Target, an HTH asnC-type domain-containing protein: MPKNMDHFDQKILRALQNDASLSQRELADRVGLSQNACWRRVQALRERKVITGQTVRLDPERLGLGLTVFVMVRTRHHSREWLQKFRMIVMGIPNVIDFYRIAGDYDYMLKIMSEDMNAFDAIYQRIIEQIELDSITSYITMEAIASNRDLPVC

Starting design, a minibinder of 86 residues: SDNDLHVNVEVIGEIVYADIDGEKQSMSLEDFADLFKELTKNYGPRLKVAMTVYSFSKAVLKFVDEQIKAAKKHGADLSMKMTRKN

Structure prediction before any mutation:
Amino acid sequence: MPKNMDHFDQKILRALQNDASLSQRELADRVGLSQNACWRRVQALRERKVITGQTVRLDPERLGLGLTVFVMVRTRHHSREWLQKFRMIVMGIPNVIDFYRIAGDYDYMLKIMSEDMNAFDAIYQRIIEQIELDSITSYITMEAIASNRDLPVC
Amino acid sequence: SDNDLHVNVEVIGEIVYADIDGEKQSMSLEDFADLFKELTKNYGPRLKVAMTVYSFSKAVLKFVDEQIKAAKKHGADLSMKMTRKN
């Protein structure tokens, strides 16, 4: 457990993950603090980078992003130079939502969201045109049962 | 279960190689799409399909989109991967 986080800090984090549009007063009322006490705790959590920012959530279907593909990449190249180039290419493609280096039979995993298979193939072509890869295997998702859930705060 | 229909599919070029409950066949993209539409309609969630696609032609990409939609419409259990070695 983080040694500087008490029960009130945990309540603040749970409330903000659920609804970050709460006013200072609304948040303080929910967690059982004065506005000043709550504000100080939020600022401390921001300073310590426990709270890293806030954004809005969007519905991918309403944006025409109805296809999600998990792309597994294998490469024979493991130099820092190759990785820097690969990162640059991938980070230049906004449809790559998540990008992980992993252990096992594959070296990297990308989560790509696009409109359809033609749009996905265009993204694939942009990658393979710019860098040599050993193999790419794409797993088509049929259903997002759960994604982007709140982080557990004990 | 014993009531499930198991289909294993490989798409190589624009030919579909299907194993339908142990009976192996090959057919065109169009013929398989027609068959799959009927299988999804008749079996719904009891249809268990594993599809591996090795081709990325426009016809195959359109075919893939169609099979995904058909499976979703009737709740078929579709596992799909597309693979290309470089």

The site combines a target strand, D134 to I140, with nearby loops and a helical surface bearing M117, D121 and Y124. The binder's fifth strand pairs with that strand through backbone hydrogen bonds, while its second helix rests against target M117, I140 and M142. Below, residues numbered above 100 are the target's, and lower numbers are the binder's unless marked otherwise. All structures and outcomes are computed, with each verdict resting on how a predicted interface scores and none on an experiment.

Q: Round 1 applies I68Y/M82T to the starting design. Helix residue I68 touches target I140 and M142, while strand residue M82 touches M117 and pairs with S138. What happens?

A: The variant scores about level, so the start remains the current lead. Y68 adds contacts with target L67 and M117 and a hydrogen bond to the T141 backbone, while T82 keeps the pairing but leaves M117. Gains and losses may cancel.

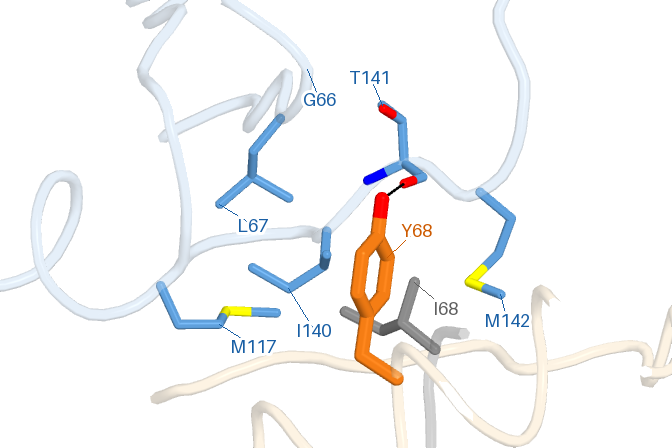
I68Y, with the old side chain gray, the new one orange, and target residues including L67, M117, I140 and M142 blue. Here and below, any dashes link polar atoms that lie close in one sampled model; the text goes by what most predictions agree on, which may be fewer bonds.

Q: Round 2 tries R84P. In the strand, R84 forms a salt bridge with target D121, lies against Y124 and pairs with I136. How does proline compare?

A: Predicted binding is about the same, and the start stays. P84 loses the salt bridge and backbone bond and only grazes Y124 and I136. Binder F56 settles against Y124, which may compensate.

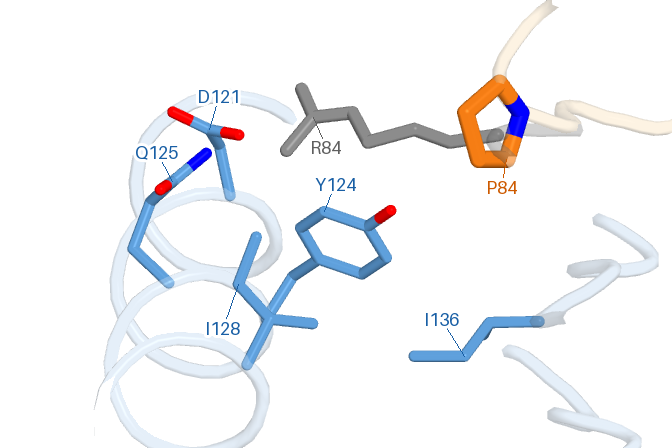
R84P beside target D121, Y124 and I136.

Q: Round 3 tests M80K/N86R. Strand residue M80 touches and pairs with target I140, and terminal N86 pairs with D134. What do two positive charges do?

A: The variant scores far below the current lead, and the model cannot place it reliably. A charge against hydrophobic I140 could be costly, but neither substitution is tested alone.

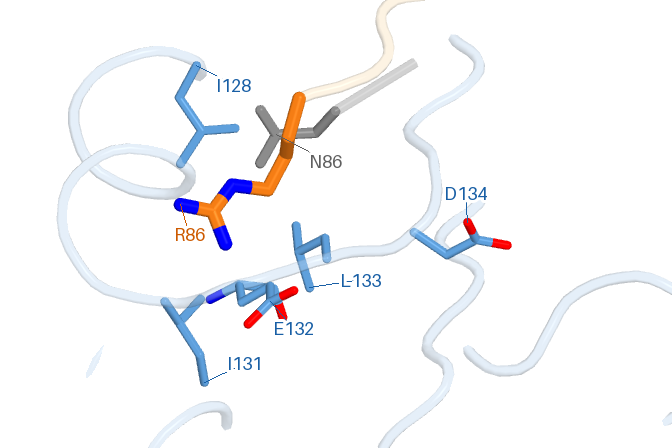
N86R near target E132, L133 and D134.

Q: Round 4 brings M82H/R84V, replacing the methionine on target M117 and the arginine on D121 and Y124. How does it fare?

A: It roughly ties in silico and is not kept. Both backbone bonds survive, H82 meets Y124, and binder F56 gains M117, F120 and D121. This repacking may offset the lost side-chain contacts.

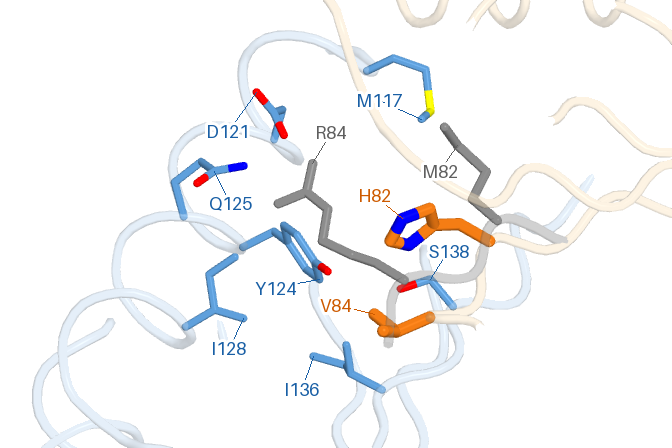
M82H/R84V with target M117, D121, Y124 and S138.

Q: Round 5 makes F56W in a binder loop, where F56 only brushes target D121. Does a larger ring matter?

A: The score hardly moves, so F56 stays. W56 lies against F120, D121 and Y124, and the contacts do not explain why this brings no benefit.

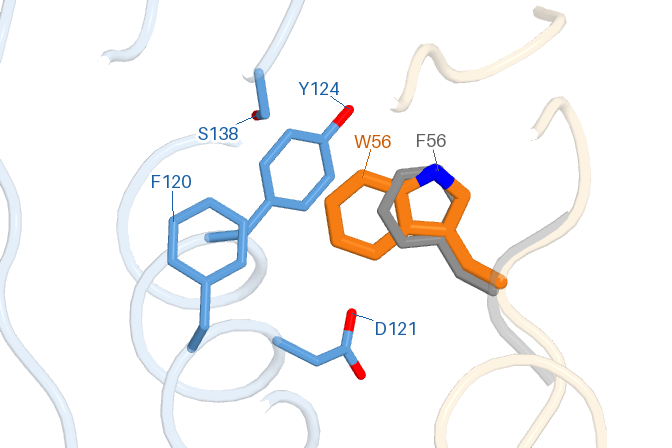
F56W beside target F120, D121 and Y124.

Q: Round 6 puts L61I/D65Y in the helix. L61 touches target M117 and D121, while D65 touches M117 and hydrogen-bonds to its backbone, close to the like-charged D116. What follows?

A: The pair is expected to reduce affinity and yields no dependable binding geometry. Losing the aspartate's hydrogen bond or putting a beta-branched residue in a helix might be responsible.

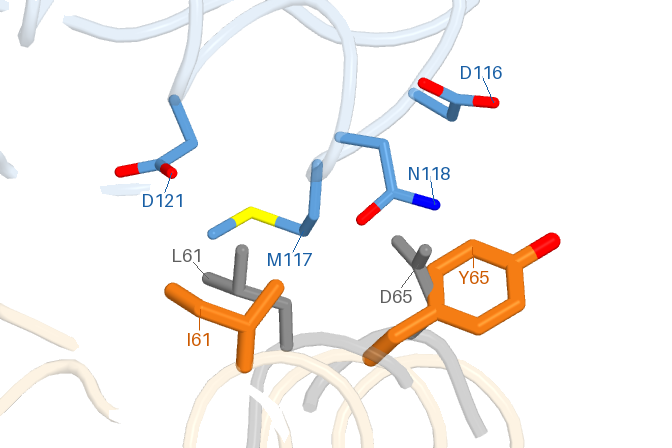
L61I/D65Y with target D116, M117, N118 and D121.

Q: Round 7 tries R84W, exchanging the arginine that contacts target D121 and Y124 for an aromatic residue. What is the result?

A: The variant is predicted to bind more tightly and becomes the current lead. W84 keeps the I136 backbone bond and nestles against Y124, I128, L133, S135 and I136, while binder F56 gains Y124. The broad indole probably suits this largely hydrophobic patch between helix and strand.

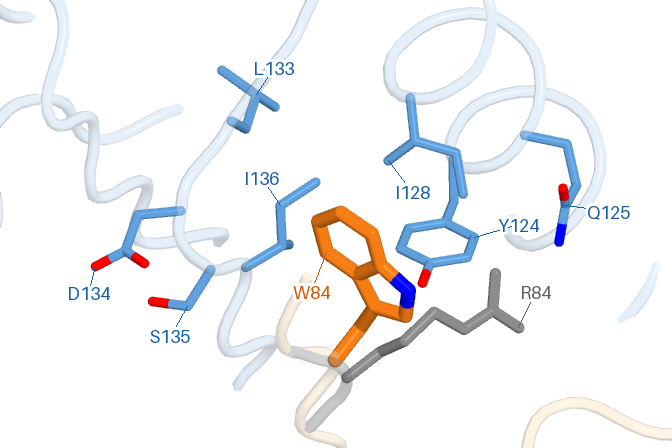
R84W among target Y124, I128, L133 and I136.

Q: Round 8 tests W84M, replacing the ring that spans target Y124, I128, L133, S135 and I136. How does a flexible hydrophobic chain do?

A: It is inferior by the score, so W84 stays. M84 retains only the backbone bond, and binder N86 loses its pairing with D134. Size and shape seem to matter beyond hydrophobicity.

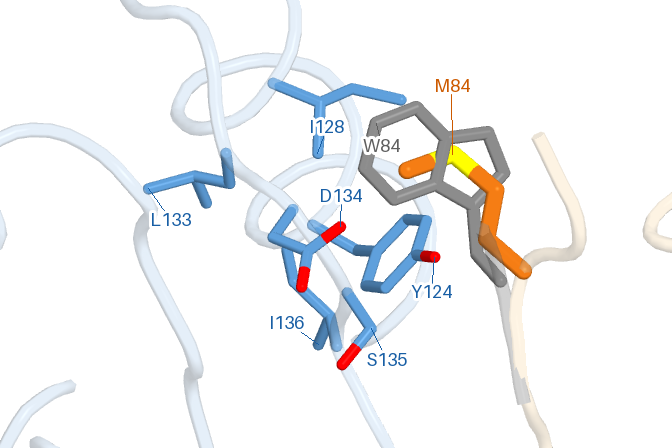
W84M among target Y124, I128, L133 and I136.

Q: Round 9 makes N86E. In the current lead, N86 pairs with target D134 and also hydrogen-bonds to the L133 backbone. What does glutamate do?

A: It scores below the current lead. E86 keeps the pairing but loses the L133 bond, and binder W84 also parts from L133. Repulsion from acidic E132 and D134 may add to the cost.

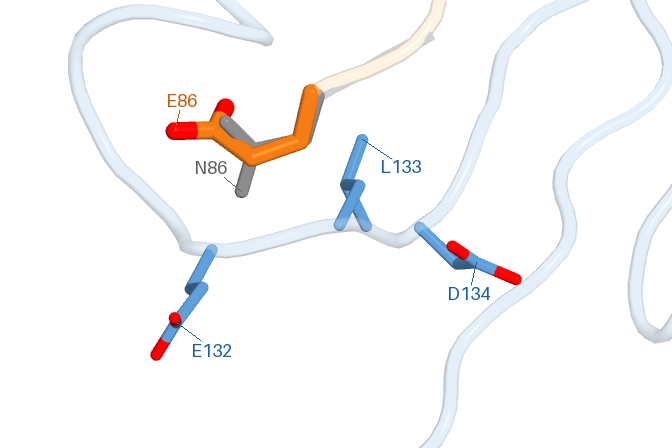
N86E near target E132, L133 and D134.

Q: Round 10 combines F56Y/M82Q. F56 rests on target Y124, and M82 touches M117 while pairing with S138. How does added polarity fare?

A: The variant underperforms in silico. Y56 still meets Y124, whereas Q82 keeps its pairing but loses M117. Rounds 1 and 4 tolerate that same loss alongside other changes, so the cause remains uncertain.

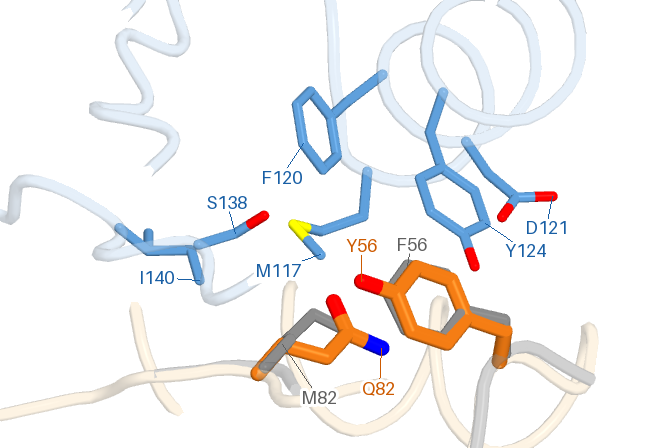
F56Y/M82Q with target M117, Y124 and S138.

Q: Round 11 introduces I68F/N86Y, where I68 touches target M142 and N86 bonds to L133 and D134. What do two more rings do?

A: The variant is predicted to bind far more weakly. Its placement is too uncertain to read contacts from, and the loss cannot be divided between the substitutions.

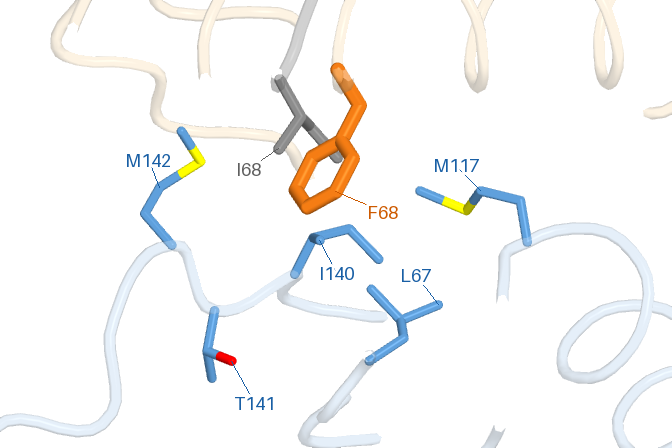
I68F near target L67, M117, I140 and M142.

Q: Round 12 tries K81F in the strand, where K81 lies across target T137 and Y139. How does phenylalanine compare?

A: It is expected to reduce affinity. F81 touches only Y139, and binder N86 loses its bond to L133. The bulky ring may shift how the strand sits.

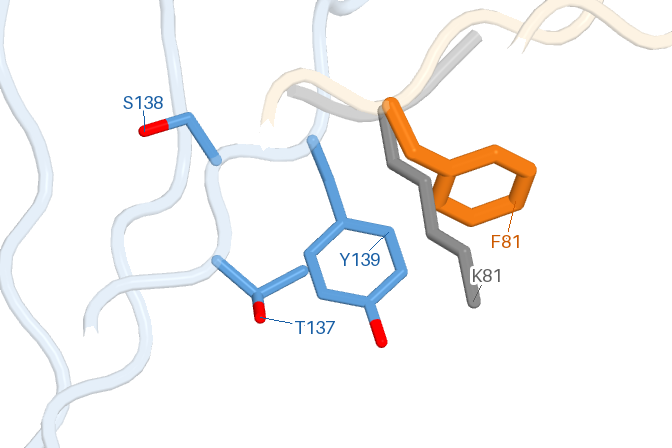
K81F beside target T137, S138 and Y139.

Q: Round 13 tests F56I at the loop position resting on target Y124. What happens with an aliphatic side chain?

A: It scores below the current lead. I56 still reaches Y124, but binder W84 loses L133 and S135. A ring at 56 may help seat the tryptophan.

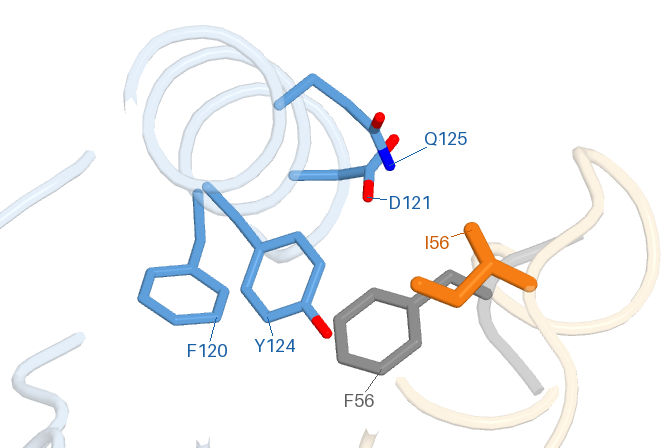
F56I beside target F120, D121 and Y124.

Q: Round 14 makes I68N/K85N. I68 contacts target M142, and strand residue K85 contacts S135. How do two asparagines fare?

A: The variant is far inferior by the score, with no trustworthy model of the complex. Losing a hydrophobic helix residue is a plausible cause, though K85N may contribute.

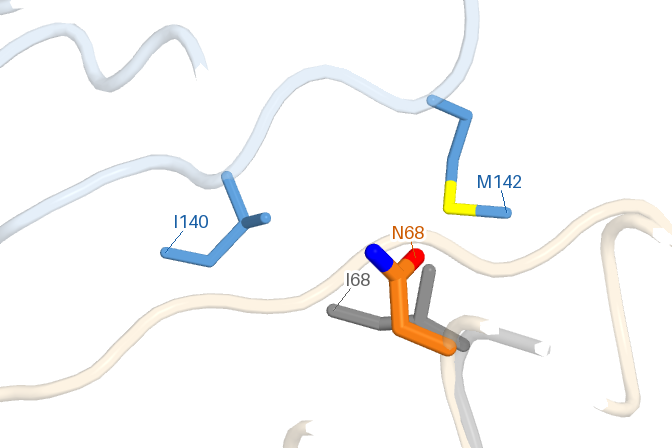
I68N near target I140 and M142.

Q: Round 15 tries L61N, changing the helix leucine that lies against target M117 and D121. What is the effect?

A: It outperforms the current lead in silico and is carried forward with W84. N61 keeps the M117 contact and hydrogen-bonds to N118 and D121. Binder F56 gains M117, F120 and D121, although W84 loses I128. An amide, able to donate and accept hydrogen bonds, likely matches this polar edge better than leucine.

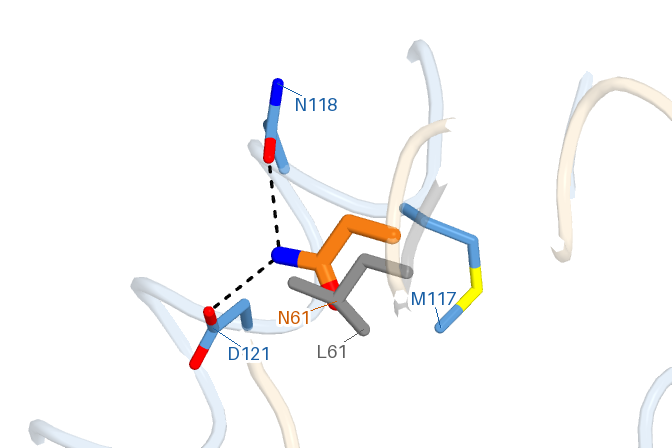
L61N with target M117, N118 and D121.

Q: Round 16 tests K81V/T83V in the strand. K81 touches target T137 and Y139, and T83 hydrogen-bonds to T137. What do two valines do?

A: The pair is expected to enhance affinity and joins the current lead. V81 touches Y139, while V83 gives up the hydrogen bond and only skims I136 and T137. Binder M82 now rests against S138, and W84 regains I128. Valine's preference for strands may steady this segment, though neither substitution can be credited alone.

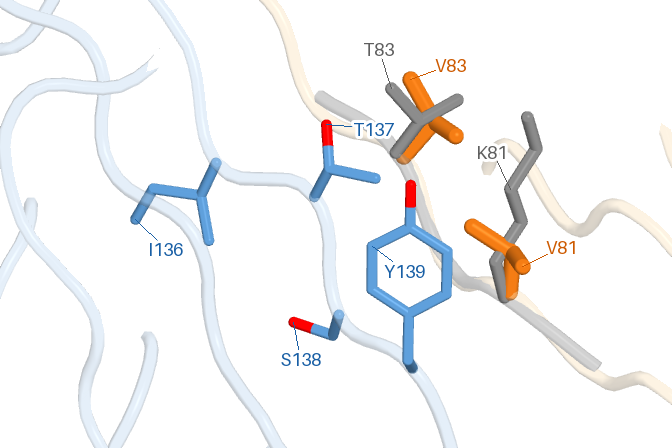
K81V/T83V beside target I136, T137 and Y139.

Q: Round 17 makes N86Y by itself. N86 touches and pairs with target D134 and bonds to the L133 backbone. How does tyrosine compare?

A: The variant is predicted to bind more weakly, so N86 stays. Y86 keeps the pairing and reaches E132 but lacks the L133 bond. Glutamate loses it too, which suggests that this bond matters.

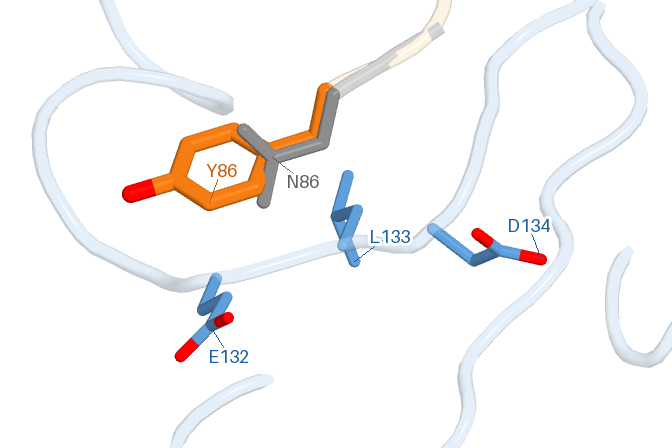
N86Y near target E132, L133 and D134.

Q: Round 18 combines H6Y/M80V. H6, in the first strand, has no lasting target contact, while M80 touches and pairs with I140. What changes?

A: The variant scores about even and is not adopted. Y6 likewise makes no consistent contact, and V80 preserves both interactions with I140. A smaller hydrophobic residue appears adequate here.

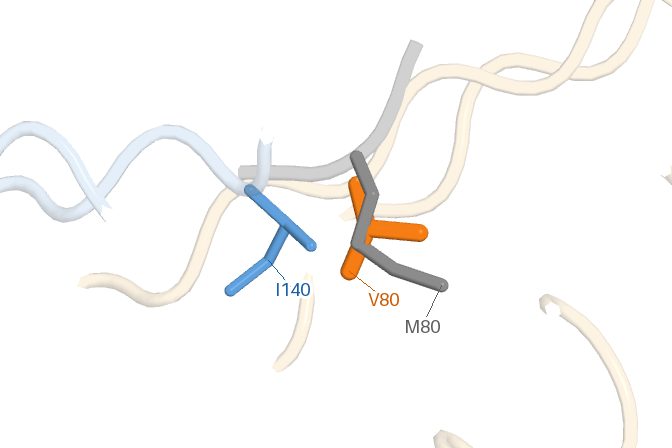
M80V beside target I140.

The best design is that of round 16, which carries L61N/K81V/T83V/R84W and scores far above the start, with a confidently predicted interface.

Final sequence: SDNDLHVNVEVIGEIVYADIDGEKQSMSLEDFADLFKELTKNYGPRLKVAMTVYSFSKAVNKFVDEQIKAAKKHGADLSMVMVWKN

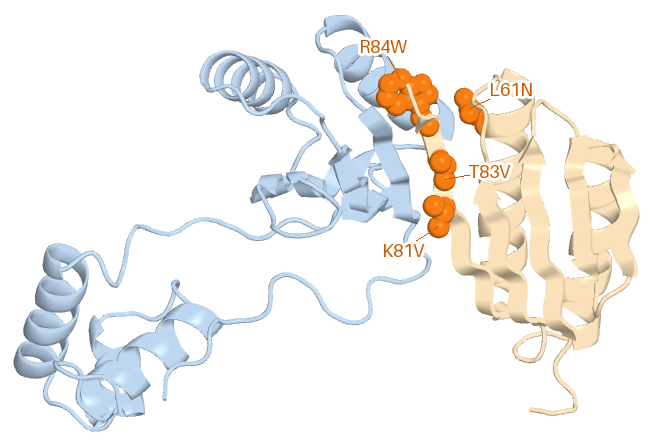
The final complex, with the target pale blue, the binder pale orange, and side chains that differ from the start as orange spheres.

Against this target, the predictions favor a binder strand whose positions 80, 82, 84 and 86 pair with the backbone of target I140, S138, I136 and D134. Along it, they prefer tryptophan at 84 to cover the patch around Y124, I128 and L133, and asparagine at 86 to bond with the L133 backbone. Valines at 81 and 83 are favored as a pair. Position 80 accepts methionine or valine against I140, while 82 keeps methionine against M117 but tolerates threonine or histidine in the combinations tried.

Beside the strand, the predictions favor phenylalanine at binder position 56 against target F120 and Y124, with tryptophan comparable in the starting design, and asparagine at 61 to bond with N118 and D121. Binder V64, D65, I68, K72 and L78 complete the modelled cover over M117, I140 and M142.

The single changes to avoid are methionine in place of W84, glutamate or tyrosine at 86, phenylalanine at 81 and isoleucine at 56. L61I/D65Y and F56Y/M82Q are disfavored as pairs, and the largest predicted losses come with M80K/N86R, I68F/N86Y and I68N/K85N. Each of those three alters both a hydrophobic contact near target I140 or M142 and the binder's C-terminal end, so the predictions argue for keeping both ends of the interface well seated.